# Designing a minibinder against a bacterial HU domain-containing protein

Target, a bacterial HU domain-containing protein: MNNELHKKDIIDKISGKLINEKIAIGGNGNKYKRKYHLKYTQKIIANVLDAFWNVVYESIENGDSIKINNYIKMEPKYYKAVKLNANGFNNIKENIVPARYRIRFTMGERLKEACRRLSQKKCDDSAMD

Starting minibinder: MDEELLEQALEALSAASEGFDESTQKFARKVAREVFRKFGPEDSPHFAELAVDVIVLLFTEES

This is the structural model for those sequences.
């Protein structure tokens, strides 16, 4: 029922927001109406998204945390190696979960608000508790 | 890489993002530098301005 958005869908939505919201503060506060070639605009959006994820990759690889205010925090977290408690009756070789880094994602307030609005919609649409 | 165009884009980005959280501003500037390092500048007079507009939109705090 709910759709899953892919990269192309996201690019289309960003392109539409640029056109409809007239975000045109590109240089030194100058404002102007753009005459966009749609495909050129989408190409630039894709490039910015690629750069965004490249910066994320490099930051995490460096051990840095990323905070995008109101949206998300991404923190590399270290987990030491752990022996599994699964030495069975047949004396199988000990299993070890090696030490590793994983990312902890923390939801920012704007995404929490979106979830609250979604919960309210579902409550209202059901017309019952 | 066109360093003057990048500097103008960073100035525009700083002005447009003045109200953003400091960590968000730093991240947005890194993204801008990566855009220019990897893809820019193209031979379009709108490349830098459009890239800044997209970056600002990605981090805007209002609906």
């Amino acid at each position: 029922m709910n759709n899953e958005l892919h990269k192309k869908d996201i690019i289309d939505k960003i392109s539409g927001k640029l056109i409809n919201e007239k975000i045109a503060i590109g240089g030194n506060g100058n404002k102007y109406k753009r005459k966009y070639h749609l495909k050129y605009t989408q190409k630039i959006i894709a490039n910015v998204l690629d750069a965004f994820w490249n910066v994320v990759y490099e930051s995490i690889e460096n051990g840095d945390s990323i905070k995008i205010n109101n949206y998300i925090k991404m923190e590399p977290k270290y987990y030491k190696a752990v022996k599994l408690n699964a030495n069975g009756f047949n004396n199988i070789k000990e299993n070890i979960v090696p030490a590793r880094y994983r990312i902890r994602f923390t939801m920012g307030e704007r995404l929490k608000e979106a979830c609250r609005r979604l919960s309210q919609k579902k409550c209202d649409d059901s017309a019952m508790d | 890489m066109d360093e003057e165009l990048l500097e103008q884009a960073l100035e525009a980005l700083s002005a447009a993002s003045e109200g953003f959280d400091e960590s968000t501003q730093k991240f947005a500037r890194k993204v801008a530098r990566e855009v220019f390092r990897k893809f820019g500048p193209e031979d379009s007079p709108h490349f830098a301005e459009l890239a800044v507009d997209v970056i600002v939109l990605l981090f805007t705090e209002e609906s």

Every structure and outcome here is computed, so each verdict reflects a prediction and never a laboratory measurement.

## The binder's second and third helices

We begin with the starting design as our template and make two mutations, V31->A and D53->M. The binder's V31 rests against target A51, F52 and V55, while its D53 only grazes target L18 and Y36. This variant ranks far lower and cannot be placed reliably on the target. Shrinking V31 may leave a hydrophobic gap, but we cannot separate the two mutations.

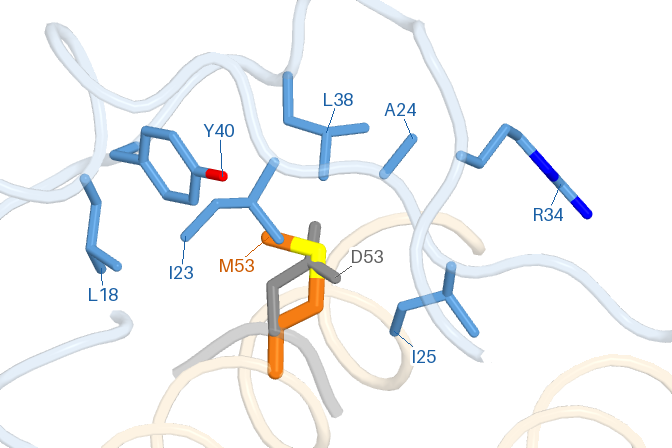
D53->M near target L18, I25 and R34, with the old side chain gray, the new one orange and target residues blue. Dashes in these pictures mark polar contacts in a single prediction; the text follows the consensus of the predictions, so the two can differ.

Now take L58->V, which alters a third-helix leucine in contact with target L49. The change is predicted to destabilize the complex severely. Valine makes no lasting contact, the binder shifts, and its S23 loses a hydrogen bond to the backbone of target K67. Presumably the shorter side chain cannot reach the hydrophobic surface.

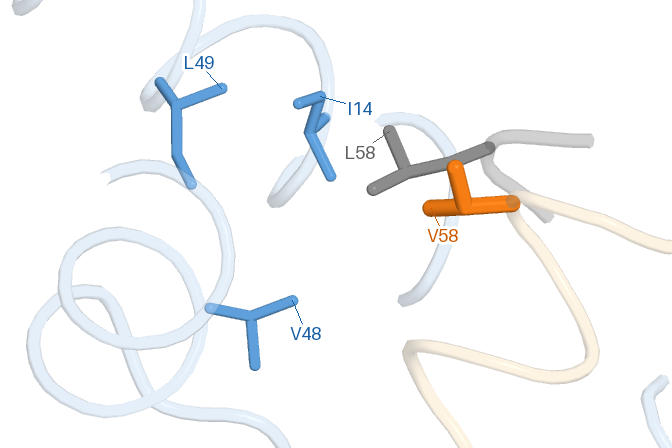
L58->V beside target I14, V48 and L49.

Next come V35->I and L50->F. The binder's V35 touches target V48 and A51, and its L50 lies across target Y36, Y40, T41 and I44. Together they rank far below the template. Isoleucine keeps valine's partners, whereas phenylalanine retains only I44. That makes position 50 the likelier suspect, though neither mutation is tested alone.

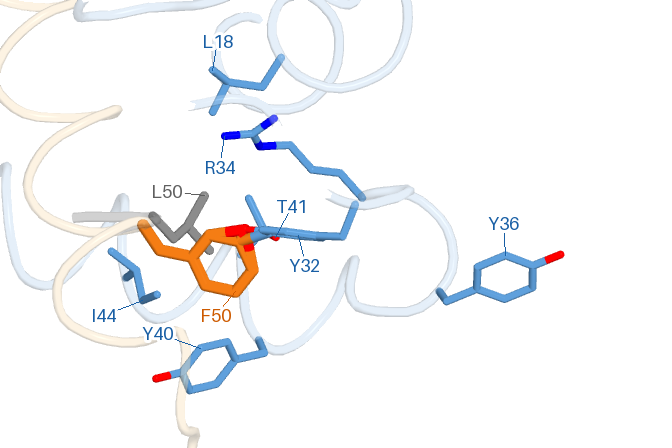
L50->F among target Y36, Y40, T41 and I44.

Back on the second helix, we pair T24->N with V31->S. The binder's T24 hydrogen-bonds to the backbone of target N69, and V31 occupies the hydrophobic patch we met earlier. The prediction is a large destabilization. Asparagine preserves the bond, but serine scarcely reaches the patch, and binder F27 loses target I68. A small polar residue probably suits this oily surface poorly.

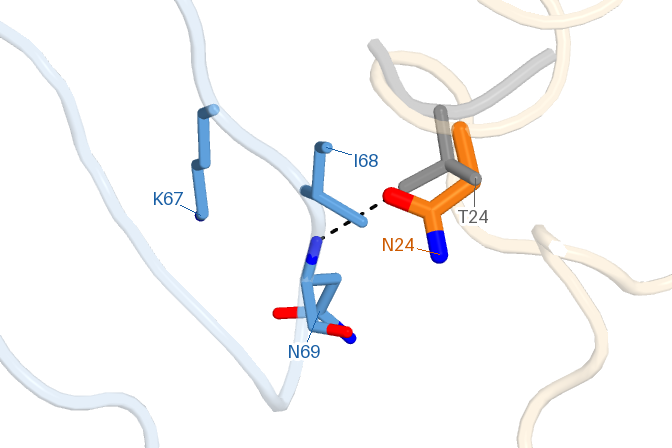
T24->N alongside target K67, I68 and N69.

Consider D21->F with E34->A. In a binder loop, D21 touches target N69. The binder's E34 lies along target A51, N54 and V55, hydrogen-bonding to N54 despite the like charge of target E58 nearby. The pair ranks lower. Phenylalanine still meets N69, alanine reaches only A51, and binder S23 and E62 lose hydrogen bonds. Glutamate's contacts may be worth its repulsion, although D21->F could also contribute.

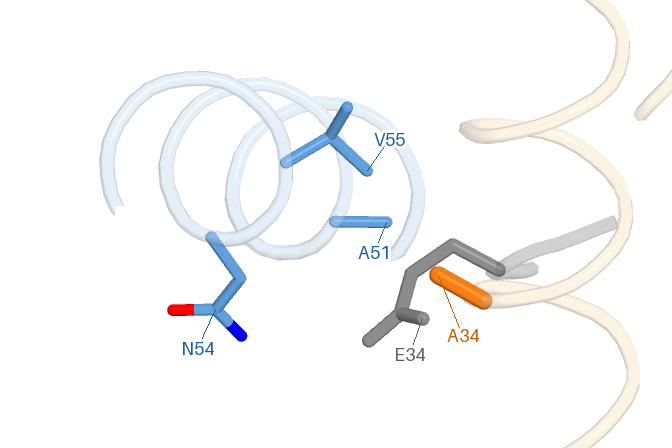
E34->A opposite target A51, N54 and V55.

What about L50->Y alone, replacing the leucine that spans target Y36, Y40, T41 and I44? The ranking hardly moves. Tyrosine gives up T41, adds target R34 and hydrogen-bonds to the backbone of target K35. So a ring can fit here, and the gains and losses seem to balance.

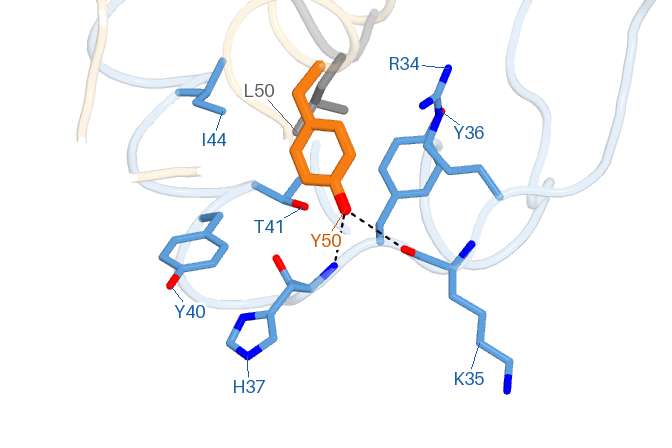
L50->Y with target R34, K35, Y36, Y40 and I44.

We then combine S23->I and V54->D. The binder's S23 bonds to the backbone of target K67, and its V54 nestles against target I45 and V48. This variant falls far down the ranking, with no dependable binding arrangement. Removing a hydroxyl and pushing a charge into a hydrophobic patch could each be costly. Our template is still the starting design.

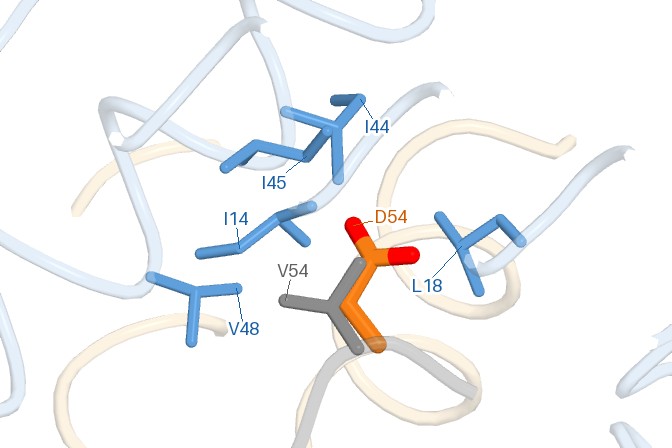
V54->D near target I44, I45 and V48, with the variant superimposed on the earlier design's pose.

## The binder's loops and their neighbors

H46->Q changes a residue in the loop before the third helix that has no consistent target partner. Predicted stability stays about the same. Glutamine touches target Y36, apparently too modest a contact to matter.

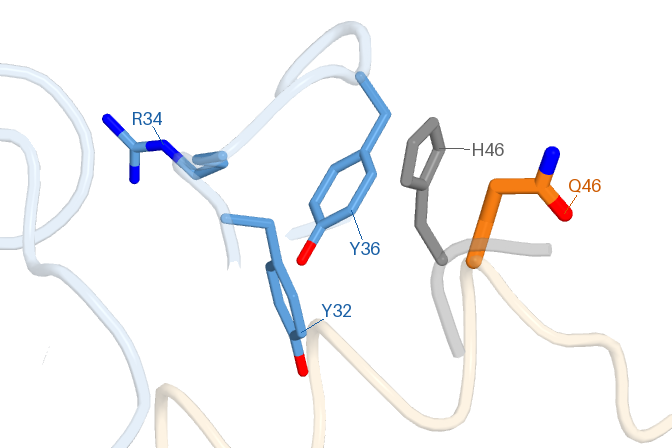
H46->Q near target Y32, R34 and Y36.

In the binder's tail we try T60->R, where threonine's backbone hydrogen-bonds to target Y71. This is predicted to stabilize the complex, and the variant becomes our template. Arginine keeps the backbone bond and forms a salt bridge with target E21, the likely source of the gain. Meanwhile binder L58 trades target L49 for I14, and binder E62 loses its backbone bond to target R110.

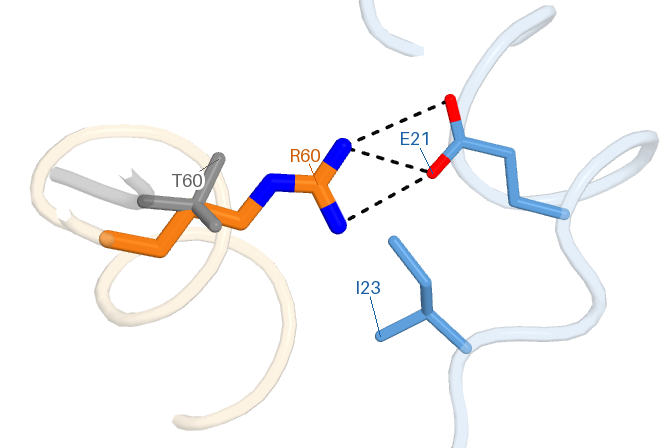
T60->R beside target E21 and I23.

On this template, binder E49 hydrogen-bonds to target Y32, and binder E62 leans on target R110. Making E49->V and E62->P gives a lower rank. Valine has no steady partner, while proline touches target Y71 and R110. A salt bridge from binder E42 to target K43 also disappears.

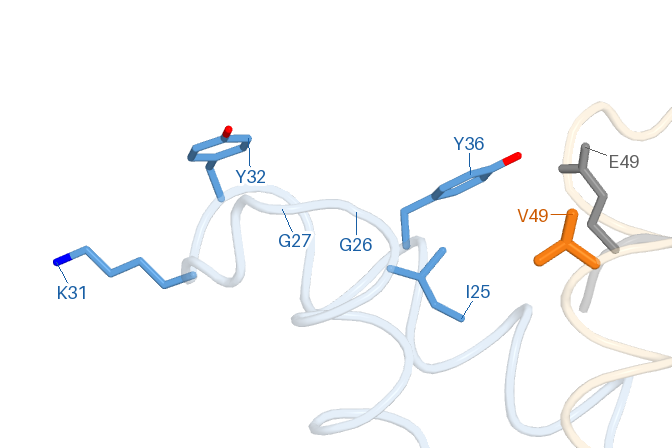
E49->V near target G26, K31 and Y32.

Here is E62->P by itself, again replacing the glutamate beside target R110. It ranks level with the template. Proline still touches R110 and adds target N70. We can infer that E49->V drove the previous drop, perhaps by giving up the bond to Y32.

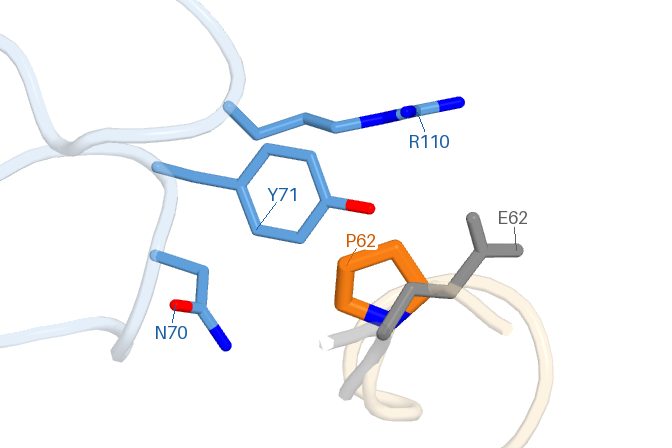
E62->P with target N70, Y71 and R110.

## From the target's strands to its long helix

Turn to F27->W. This second-helix phenylalanine sits among target F52, V55, V56, I66 and I68, where helix meets strand. Tryptophan is predicted to destabilize the complex. It contacts target V55, S59 and I66 but loses F52, V56 and I68, suggesting that the larger ring cannot settle into the pocket.

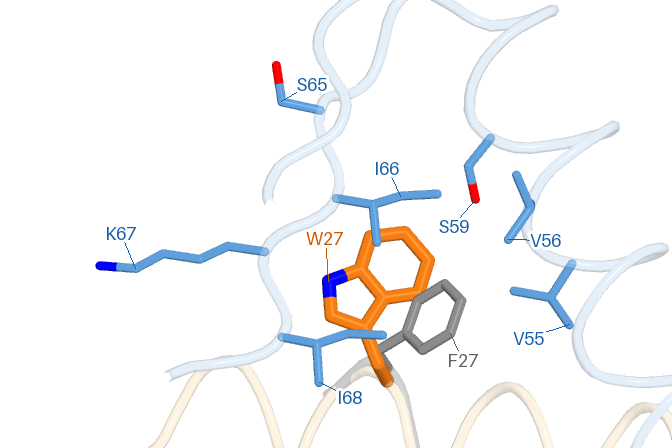
F27->W among target V55, V56, S59, I66 and I68.

Nearby, D21->S shortens the loop residue that touches target N69. There is no appreciable change in rank. Serine keeps the contact, so the negative charge appears dispensable.

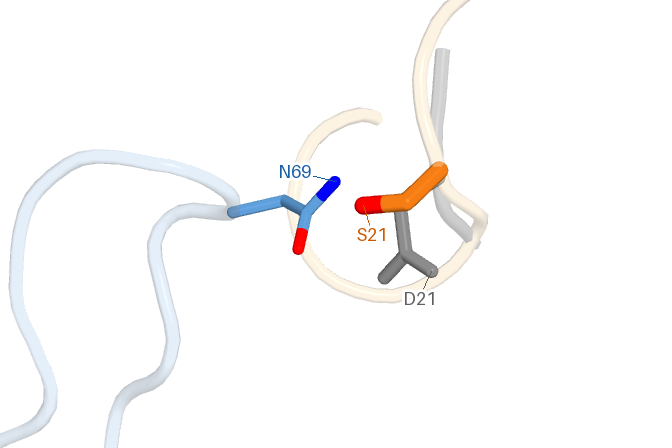
D21->S next to target N69.

With A51->Q, we enlarge a third-helix residue that just brushes target I44 and V48. The variant ranks below the template. Glutamine now presses on I44, but an added contact need not help: a long polar side chain may fit badly beside these hydrophobic residues.

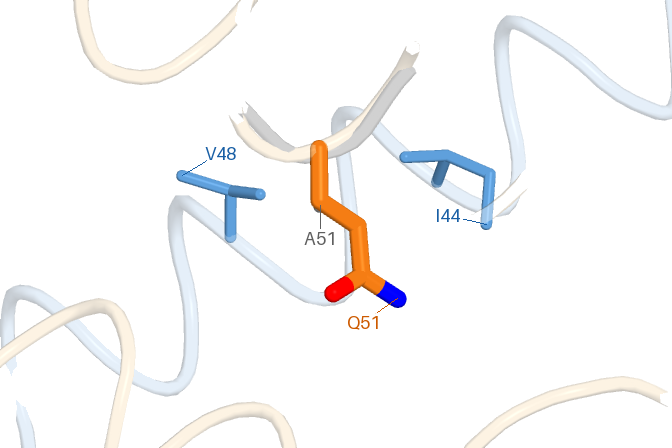
A51->Q facing target I44 and V48.

Now we make V35->F and L50->D, replacing the valine against target V48 and A51 and the leucine across target Y36, Y40, T41 and I44. The variant ranks higher and takes over as template, carrying R60 with it. Phenylalanine contacts target N47 and V48. Aspartate touches target I25, forms a salt bridge with target R34, and hydrogen-bonds to target Y40 and the backbone of target G26. Binder K38 also gains a salt bridge to the target's own D50. The polar network is a plausible explanation, but we cannot divide the credit between the mutations.

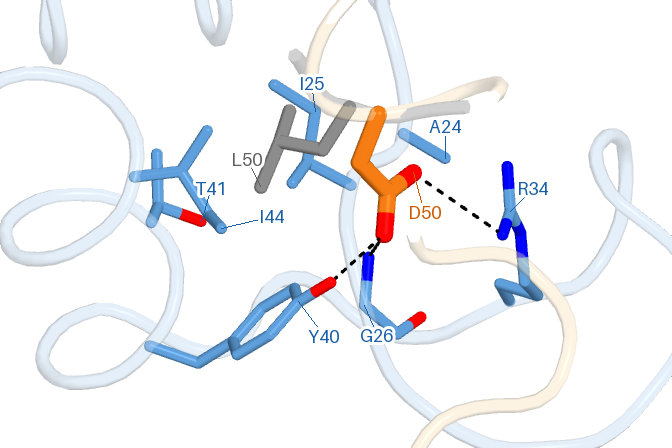
L50->D with target I25, G26, R34 and Y40.

## Both ends of the binder's helical face

We return to T24->N, this time with H46->L. Binder T24 still bonds to the backbone of target N69, and binder H46 now bonds to target R34 and the backbone of target G29. Predicted stability is essentially unchanged. Asparagine keeps its bond and adds target I68, while leucine merely skims target Y40. Either the histidine's bonds matter little or gains elsewhere offset them. The result also points toward V31->S as the cause of the earlier large drop.

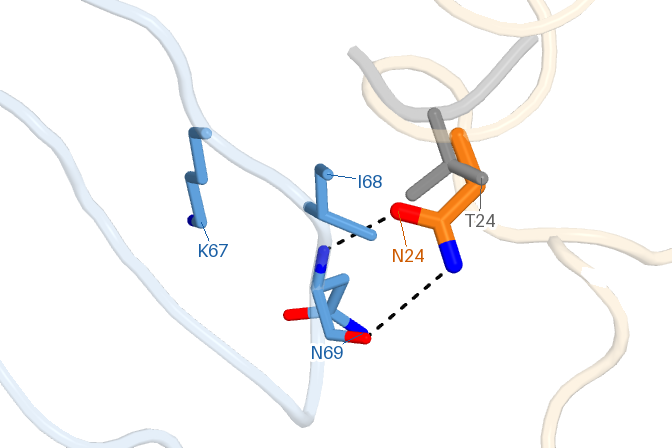
T24->N against target K67, I68 and N69.

Next, H46->E accompanies E49->V. Histidine has the bonds just described, and binder E49 now only grazes target K31 and R34. The combination is predicted to destabilize the complex. Glutamate touches target Y32, valine touches target G26, and binder E42 and S44 lose contact with target Y40. Both variants containing E49->V rank lower, but E49 has no Y32 bond to lose here, so the contacts offer no single explanation.

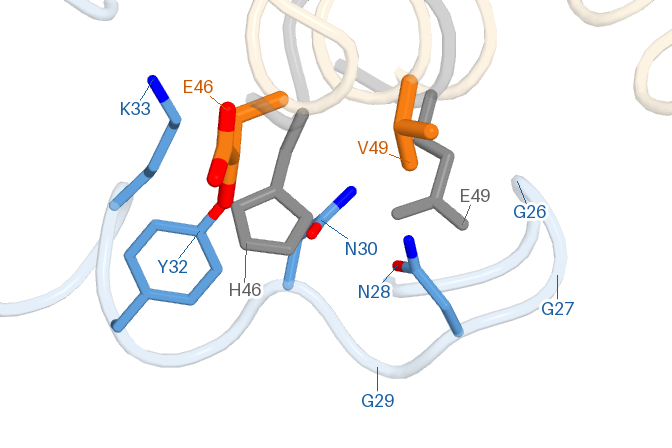
H46->E and E49->V along target G26, G29 and Y32.

Take V54->N together with R60->P. The binder's V54 fits against target I44, I45 and V48, and its R60 pairs with target E21 while lying near the positive target K17. We get a much lower rank. Asparagine holds only I44, and proline touches target Y71 with no salt bridge. Weaker hydrophobic packing and the lost charge pair probably both contribute.

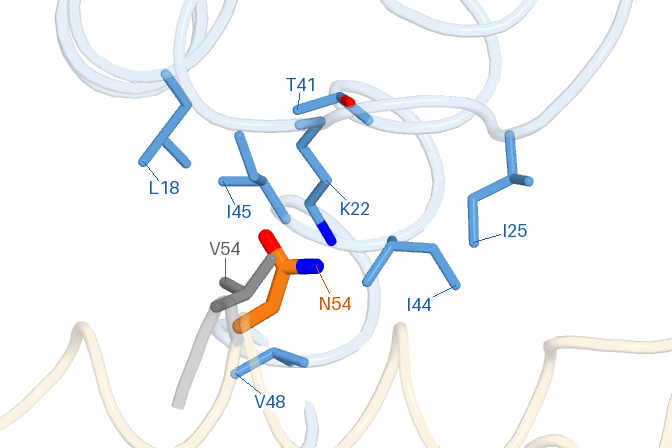
V54->N near target I44, I45 and V48.

F39->N replaces a binder loop residue lying against target N47 and D50. The variant ranks alongside the template, which we keep. Asparagine hydrogen-bonds to N47, while binder K38 loses its salt bridge to target D50, so one polar interaction may offset the other.

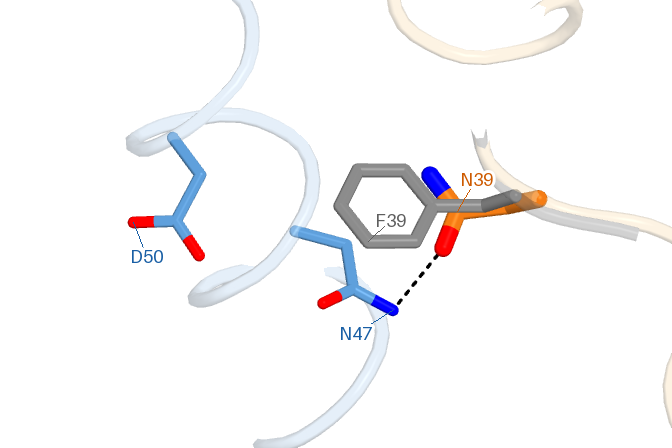
F39->N beside target N47 and D50.

## What this target asks of a binder

The best design carries V35->F, L50->D and T60->R. It ranks far above the start, and its interface is predicted with confidence.

Its sequence is: MDEELLEQALEALSAASEGFDESTQKFARKVAREFFRKFGPEDSPHFAEDAVDVIVLLFREES

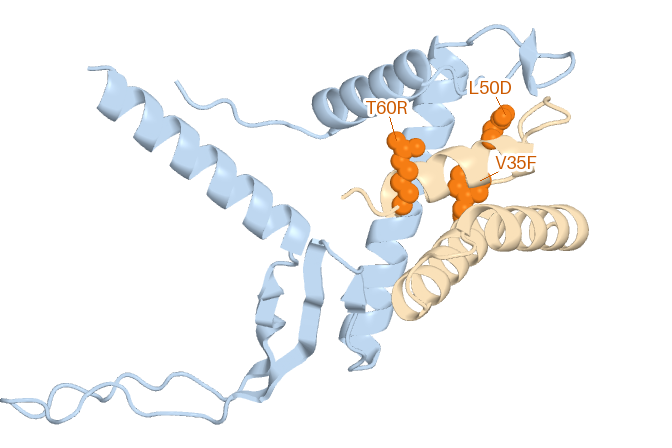
The whole final complex, with the target pale blue, the binder pale orange and side chains that differ from the start as orange spheres.

The predictions favor a closely fitted hydrophobic center. On the binder, that means phenylalanine at 27 for the pocket around target F52 and I68, leucine's reach at 58, and a small residue at 51. Valines at 31 and 54 appear to belong to this center too, although both are changed only in pairs.

Around it, the predictions favor matched polar partners: binder R60 for target E21, and binder D50 for target R34, G26 and Y40, in combination with binder F35 against target V48. Binder S23 and T24 bond to the target's strand-edge backbone, and the glutamates at binder 34 and 49 seem worth keeping. Binder positions 21, 39, 46 and 62 each tolerate a substitution, and 24 appears to accept asparagine.

The changes to avoid, by these predictions, are shortening the central hydrophobic side chains, placing polar or charged groups against target I44, I45 and V48, and enlarging the ring at binder position 27.